# Editing a nanobody against a DUF932 domain-containing protein

A tyrosine on one of the target's helices marked the site, where it met the CDR3 loop of the starting nanobody. The target was a DUF932 domain-containing protein, possibly just one domain of it. All structures and binding effects described here came from computational prediction, not laboratory measurement.

Target sequence: MPKWLVRLEGEKFDLEDLPSLLCSPKHTVIEEDGLYYLESSDFDSLGSAYEVREHAIAIIKMLNGAMKLYIPSFRGVYEGGVTMIEEDGRRHHYVYLEGSIELRSKVSANLTVTTSNNTQQTDSLPSTIESWISLAKADTAVADALHFFRENTWISLYKVYEIISGDVGGQQAIIKKGWATKHSLSRFTQTAQSKAALGDLARHAANKFKPPAQPMSIQEAESLVRGIMLSWLSSKT

Starting nanobody: QVQLVESGGGLVQAEGSLRLSCLVSGDTSGAVIMGWYRQAPGKQREFVARITNKGILSYADSVRGRFTISKDNSKKTLYLQMGSLQPEDTAVYYCRLIVLGEYWGQGTQVTVSS

Modelled complex:
């Protein structure tokens, strides 16, 4: 049975943390000679590099959201090609151009090296990152919230708040659960709505809305929304 | 809250040695990774060494064999023993802790003269 690896690309600082945070039988990140690869048991049932790539892109999207929530300085990683390793160690590399054009390169004969070490790790508890990926697979609201959170814009943070608010029964539910204060949420929503209104007004008219008395910075907003997200995800596990 | 305080930096001759310390205070339950990073003037911050909660050690290629990371749980201290220092090791050295989120110390300057 062939083994599938998906190259991960991105900033070295982001990539370096992944092997320590994703090392379960479900998903493993391995490092070989300064290059990083995603391995997943989900790939075992797939029959083509294209299927593996499409599945990996979905995993990477959820991974990026989970990692940004876990480590706020995380910028993100992306798919950099698919490698199939045959039982005899021959490698086939598949590179995809913008627009999903598949290119296959020849494989070096006599190469039997594999660096995967994931088969010996069988923790009974998933990592925080893996738990959040599993929630995102099972719950569209979680997947959407993780997606929007990583963009770190006023619009995207407001969408995250709206998703969570809708899931738990409104702003008052968030306050009652103690996930945020009424004051902090009021500052956030007033500032976010002012920013959104200004964006719309830039196409139509100017200066119809006053800024809130105590506007919130984007850094404060990210911190508030992150705290709410962490509490919300904890309530689902 | 978690706080990290680095110490042990300073001026040292080439081929000399230093030991950096990182005192950790606050709630560190759930810590996954502890490590050292450095930033030379005009360069990006780079990985030096790490130790995981399972005791797995990792080193950057540029320091492997010369530097040793260790920790003393009773003193809540992370160490970086630096040997065979070269001028290229001149940087501000930072301690890093990954729990839920990440924490950094303020840094300690290491200067290696020729």
């Amino acid at each position: 049975m062939p083994k599938w690896l998906v190259r991960l690309e991105g900033e070295k600082f982001d990539l370096e943390d992944l092997p320590s945070l994703l090392c379960s039988p479900k998903h493993t990140v391995i490092e070989e000679d300064g290059l990083y690869y995603l391995e997943s048991s989900d790939f075992d049932s797939l029959g083509s590099a294209y299927e593996v790539r499409e599945h990996a892109i979905a995993i990477i999207k959820m991974l990026n959201g989970a990692m940004k929530l876990y480590i706020p300085s995380f910028r993100g990683v992306y798919e950099g090609g698919v490698t199939m390793i045959e039982e005899d160690g021959r490698r086939h590399h598949y590179v995809y151009l913008e627009g999903s054009i598949e290119l296959r390169s020849k494989v070096s004969a006599n190469l039997t090296v594999t660096t995967s070490n994931n088969t010996q790790q069988t923790d009974s508890l998933p990592s925080t990152i893996e738990s959040w990926i599993s929630l995102a697979k099972a719950d569209t609201a979680v997947a959407d919230a993780l997606h929007f959170f990583r963009e770190n814009t006023w619009i995207s943070l407001y969408k995250v708040y709206e998703i969570i608010s809708g899931d738990v029964g409104g702003q008052q539910a968030i306050i009652k659960k103690g996930w945020a204060t009424k004051h902090s949420l009021s500052r956030f929503t007033q500032t976010a709505q002012s920013k959104a209104a200004l964006g719309d007004l830039a196409r139509h008219a100017a200066n119809k809305f006053k800024p809130p008395a105590q506007p919130m910075s984007i850094q404060e907003a990210e911190s508030l929304v992150r705290g709410i997200m962490l509490s919300w995800l904890s309530s689902k596990t | 809250q978690v706080q990290l305080v680095e110490s042990g930096g300073g001026l040292v001759q080439a081929e000399g040695s230093l030991r950096l310390s990182c005192l950790v205070s606050g709630d560190t339950s759930g810590a996954v990774i502890m490590g050292w990073y450095r930033q030379a003037p005009g360069k990006q911050r780079e990985f030096v060494a790490r130790i995981t909660n399972k005791g797995i050690l990792s080193y950057a290629d540029s320091v492997r064999g010369r530097f040793t990371i260790s920790k003393d749980n009773s003193k809540k201290t992370l160490y970086l023993q630096m040997g065979s220092l070269q001028p290229e090791d001149t940087a501000v050295y930072y301690c890093r802790l990954i729990v839920l989120g990440e924490y950094w110390g303020q840094g300690t300057q290491v200067t290696v003269s020729s």

Residues are numbered sequentially along each chain, without an antibody numbering scheme. The target's Y70 and its neighbors I71, S73, W132 and L230 engaged the tip of CDR3. The target's D17 formed salt bridges with binder R50 and R96, while its F13, S20 and L21 offered packing surface. Each step edited the parent, meaning the best design up to that point.

## Step 1: I33L/L100Y

The I33L/L100Y mutant was expected to bind less avidly than the parent. Binder I33, in CDR1, had packed against target S20, and L100, in CDR3, against target Y70, W132 and L230. The mutant could not be placed reliably, so neither the reshaped side chain at 33 nor the larger ring at 100 could be singled out. The parent was kept.

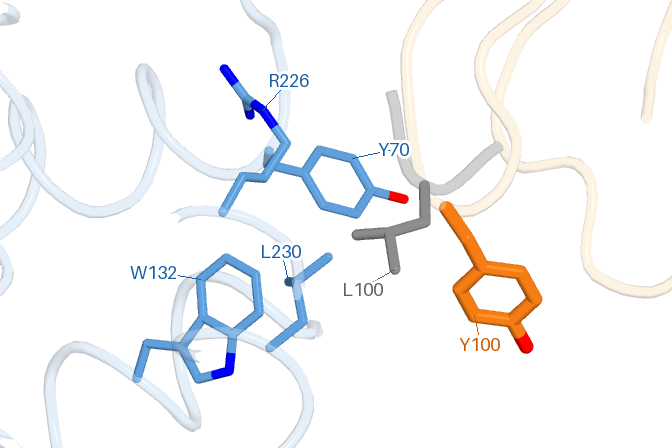
L100Y near target Y70, W132, R226 and L230, with the old side chain gray, the new one orange and target residues blue. Throughout, dashed lines are the polar contacts of just the one model drawn; the description keeps to bonds found in a majority of the models.

## Step 2: T28I/N53Y

With T28I/N53Y, predicted binding dropped. Neither T28 in CDR1 nor N53 in CDR2 had touched the target consistently, yet the bulkier, more hydrophobic pair left the binding pose uncertain. The contacts did not explain the loss, and both edits were discarded.

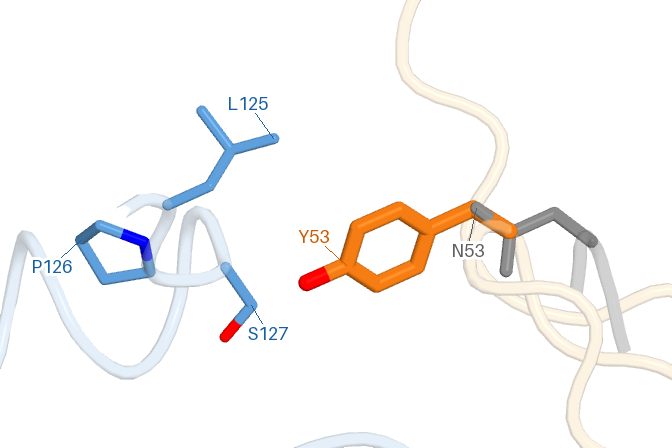
N53Y near target L125, P126 and S127.

## Step 3: I33T/L100I

The I33T/L100I variant was judged likely to bind far less avidly than the parent. Threonine put a smaller, polar group against target S20, while isoleucine moved the branch point of the side chain that met target Y70, W132 and L230. Either could have disturbed packing, but no dependable complex emerged to show which. The parent stood.

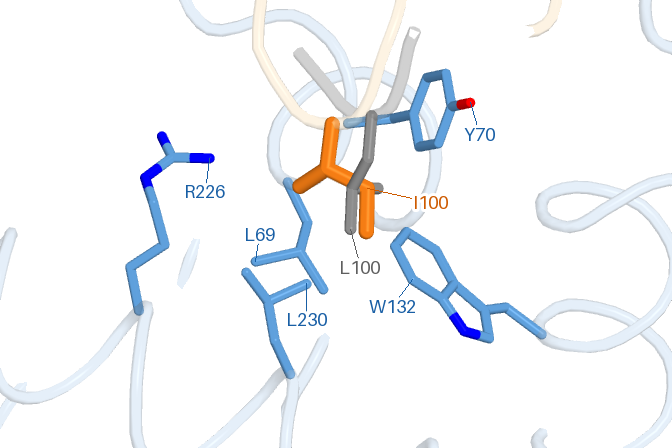
L100I near target Y70, W132 and L230.

## Step 4: K54R

The modeled complex suggested that K54R left binding essentially unchanged. In CDR2, the lysine had grazed target D123, and the arginine grazed C23 instead; binder I33 also picked up packing on target L21. Exchanging one long cation for another at the rim apparently mattered little, and the edit was not retained.

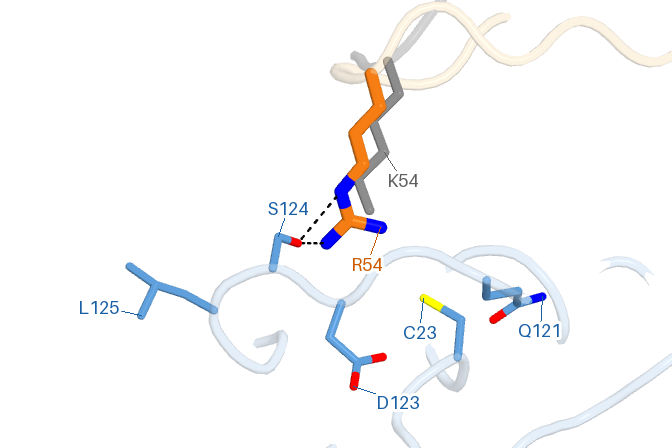
K54R near target C23 and D123.

## Step 5: S58K/V99L

The S58K/V99L mutant was expected to bind far more avidly than the parent. S58, in CDR2, had made no lasting contact, whereas the longer, positive lysine formed a salt bridge with E31 on a target strand. In CDR3, V99's backbone hydrogen bond to target Y70 was lost, and leucine found no stable replacement. The salt bridge was the more plausible cause, although the edits were not tested separately. This became the parent.

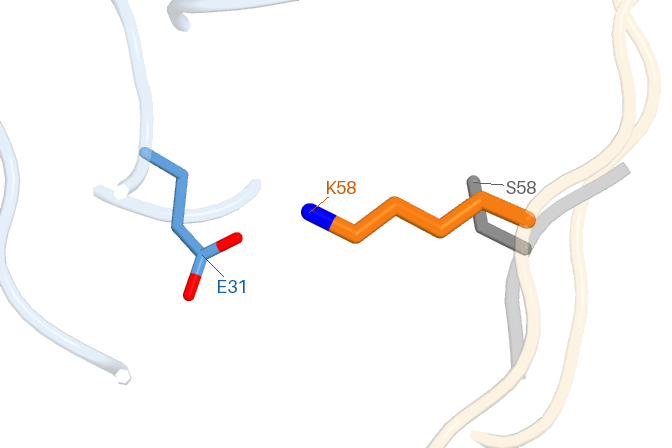
S58K beside target E31.

## Step 6: R50L

With R50L, predicted binding dropped sharply. The CDR2 arginine had formed a salt bridge with target D17 and a hydrogen bond to the backbone of E16. Leucine could make neither and only brushed target S20. Losing a polar partner for this acidic surface probably outweighed new packing between binder I56 and target T119. R50 stayed.

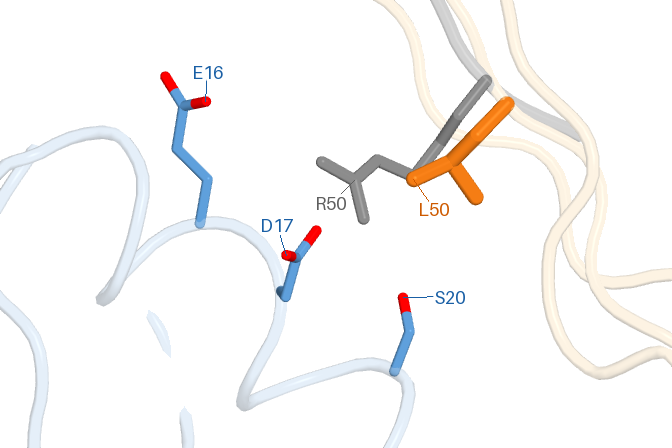
R50L facing target E16, D17 and S20.

## Step 7: N53G/L100I

The N53G/L100I variant was judged likely to bind about as well as the parent. Binder position 53 remained out of steady contact, and I100 kept target Y70 and L230 but lost W132. Isoleucine thus seemed tolerable here, casting suspicion on I33T in step 3, though the parent and accompanying edit differed. Neither edit was adopted.

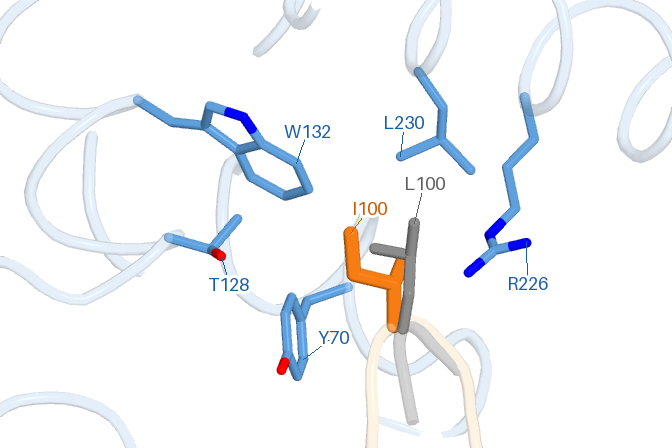
L100I near target Y70, W132, R226 and L230.

## Step 8: I98V

The modeled complex suggested that I98V tightened binding. This CDR3 residue packed on target Y70 and I71 both before and after, so the contacts alone did not explain the gain. Valine, one carbon smaller but still branched and hydrophobic, may have fitted the space more comfortably. The edit was carried forward.

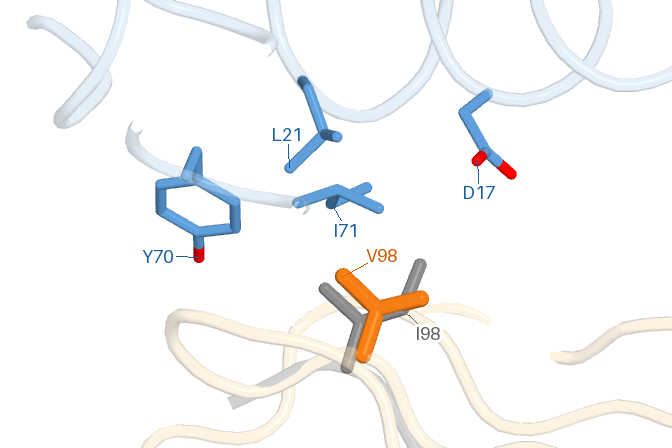
I98V beside target Y70 and I71.

## Step 9: R96G/L99K

The R96G/L99K mutant was expected to bind far less avidly than the parent, and its placement was unreliable. Glycine removed the CDR3 side chain that had packed on target F13 and paired with D17. Lysine added charge where L99 had only skimmed target Y70. Losing the arginine looked the likelier cause, but this pair could not establish that. Both were dropped.

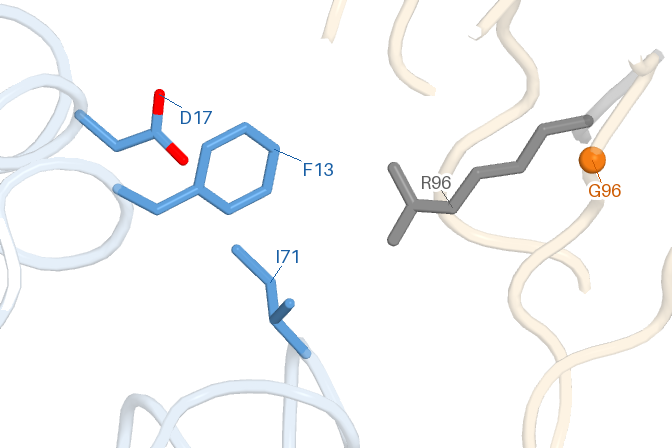
R96G near target F13, D17 and I71.

## Step 10: T52D/L99Q

With T52D/L99Q, predicted binding rose. In CDR2, T52 had just reached target S20; aspartate packed against it and formed a hydrogen bond, a natural pairing for a carboxylate and a serine. Q99, like the leucine before it, had only glancing contact with target Y70. Binder R50 lost its salt bridge to target D17, a loss the new S20 contact may have more than offset. Both edits entered the parent, with their separate contributions unresolved.

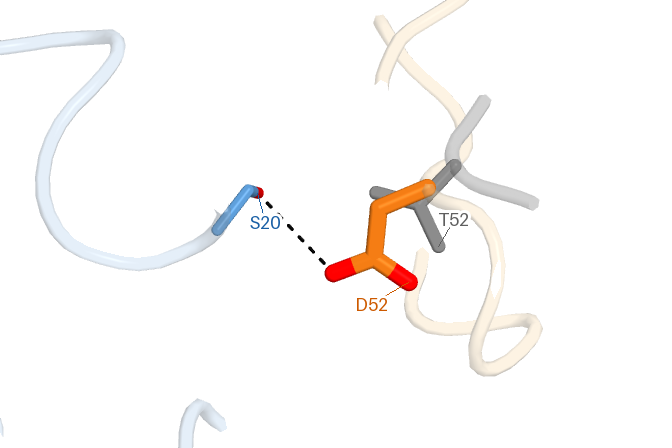
T52D beside target S20.

## Step 11: K54G/G101A

The K54G/G101A variant was judged likely to bind far less avidly than the parent. Binder position 54 gave up light contacts with target S20, C23 and T119, while A101 in CDR3 kept the glycine's backbone-to-backbone hydrogen bond with target Y70. Elsewhere, binder D52 stopped packing on target S20, and K58 lost its salt bridge to target E31. A more flexible CDR2 or a crowded CDR3 might have shifted these contacts. The parent was kept.

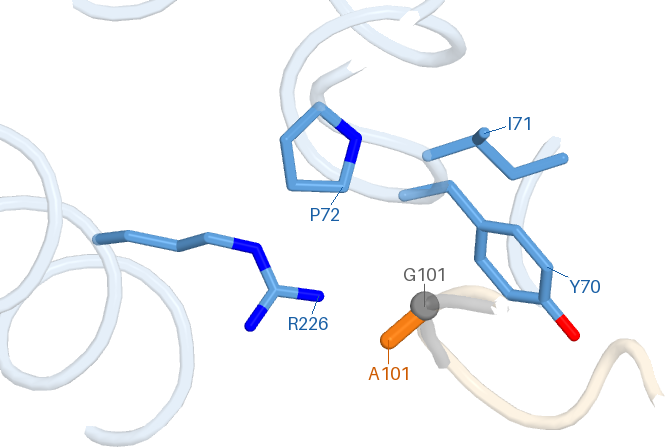
G101A near target Y70, I71 and P72.

## Step 12: R96L

The modeled complex suggested that R96L loosened binding greatly. The salt bridge to target D17 vanished, and leucine made no consistent contact. Binder R50 regained its bridge to D17 and framework Y37 hydrogen-bonded to target E16, but binder E102 now lay close to D17, acid against acid. R96 therefore probably both anchored the aspartate and offset nearby negative charge. It stayed.

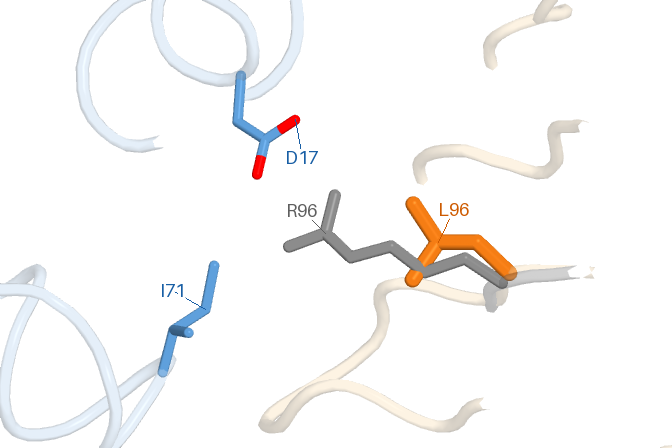
R96L near target D17 and I71.

## Step 13: V98I/L100E

The V98I/L100E mutant was expected to bind far less avidly than the parent. Restoring I98 preserved packing on target Y70 and I71 but reversed the gain of step 8. E100 still packed on Y70, yet lost target W132 and L230, and its backbone hydrogen bond moved from Y70 to target R226. A carboxylate probably suited this hydrophobic patch poorly, adding to any cost of the reversion. Neither edit was kept.

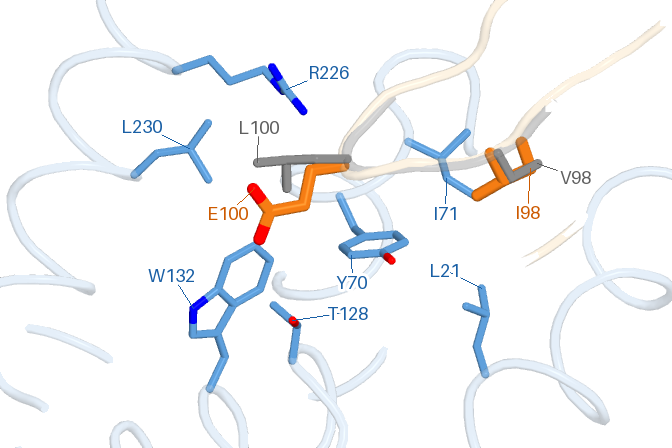
V98I/L100E near target Y70, I71, W132, R226 and L230.

## Step 14: V32L/R96H

With V32L/R96H, predicted binding dropped steeply, and no trustworthy pose remained. Leucine enlarged a CDR1 side chain already packed against target S20 and L21. Histidine, shorter than arginine and mostly neutral, was a poor prospect for the salt bridge to target D17. That concern echoed step 12 and left the effect of V32L unknown. The parent stood.

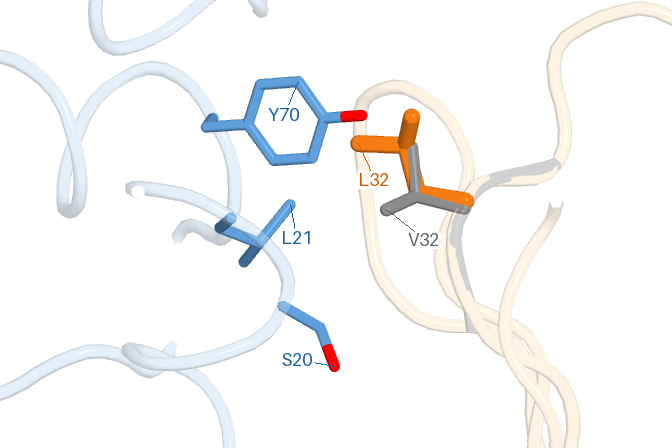
V32L laid onto the parent's pose, near target S20, L21 and Y70.

## Step 15: R50H

The R50H variant was judged likely to bind about as well as the parent. Arginine's hydrogen bonds to target S20 and the E16 backbone gave way to light contact with both residues. Histidine may have been tolerated, unlike leucine in step 6, because it remained polar, or because this parent no longer relied on R50 pairing with target D17. The edit was not adopted.

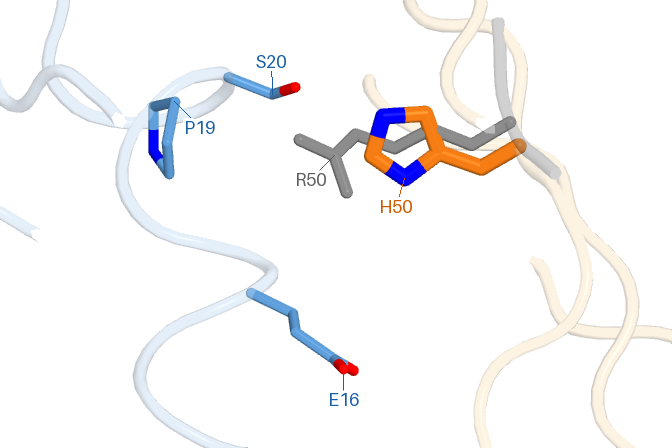
R50H near target E16, P19 and S20.

## Step 16: R96M/L100D

The modeled complex suggested that R96M/L100D loosened binding severely, though the pose itself was uncertain. Methionine removed the charge facing target D17, and aspartate put a short acid where leucine had met target Y70, W132 and L230. Both resembled earlier unfavorable changes, so neither could take sole blame. They were discarded.

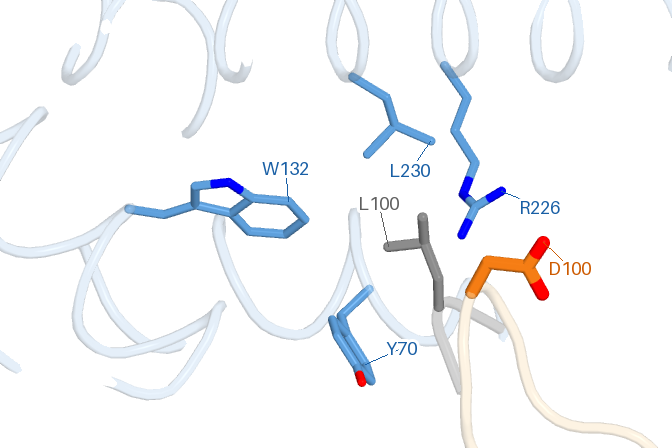
L100D laid onto the parent's pose, near target Y70, W132, R226 and L230.

## Step 17: R50F/K54Y

The R50F/K54Y mutant was expected to bind far less avidly than the parent. Phenylalanine could not make R50's hydrogen bonds to target E16 and S20, and tyrosine added a ring where K54 had brushed target S20, C23 and T119. With no credible placement, lost polarity could not be distinguished from added bulk. The parent remained.

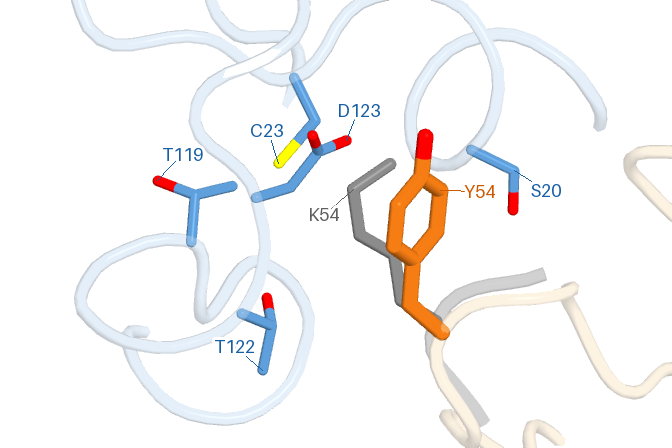
K54Y laid onto the parent's pose, near target S20, C23 and T119.

## The resulting design

The best design came from step 10 and carried T52D/S58K/I98V/V99Q relative to the start. It was predicted to bind far more strongly than the starting nanobody, with a confidently modeled interface.

Final nanobody: QVQLVESGGGLVQAEGSLRLSCLVSGDTSGAVIMGWYRQAPGKQREFVARIDNKGILKYADSVRGRFTISKDNSKKTLYLQMGSLQPEDTAVYYCRLVQLGEYWGQGTQVTVSS

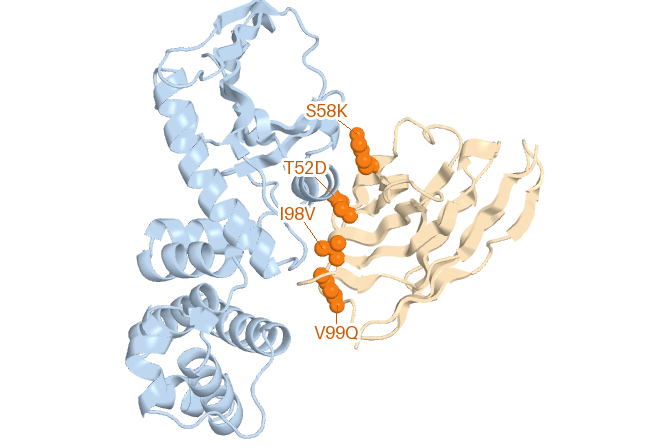
The whole final complex, with the target pale blue, the binder pale orange and side chains that differ from the start as orange spheres.

## What this target wants

Around target Y70, the predictions favored compact hydrophobic side chains: valine at binder 98 and leucine at 100, where isoleucine also seemed tolerable. The backbones of binder L100 and G101 hydrogen-bonded to Y70, and E102 to target S73. Position 99 contributed little direct contact.

On the acidic side, they favored arginine at binder 96 for target D17 and a polar residue, arginine or histidine, at 50. Lysine at 58 for target E31 and aspartate at 52 for target S20 belonged to improved designs, although each arrived with a second edit. Binder V32 and I33 covered target S20 and L21, while framework Y37 and F47 packed on target F13 and E16, respectively.

The predictions argued most clearly against replacing R96 or putting a nonpolar side chain at 50. Evidence from paired edits also discouraged acids at 100, altering V32 or I33, and combining glycine at 54 with alanine at 101.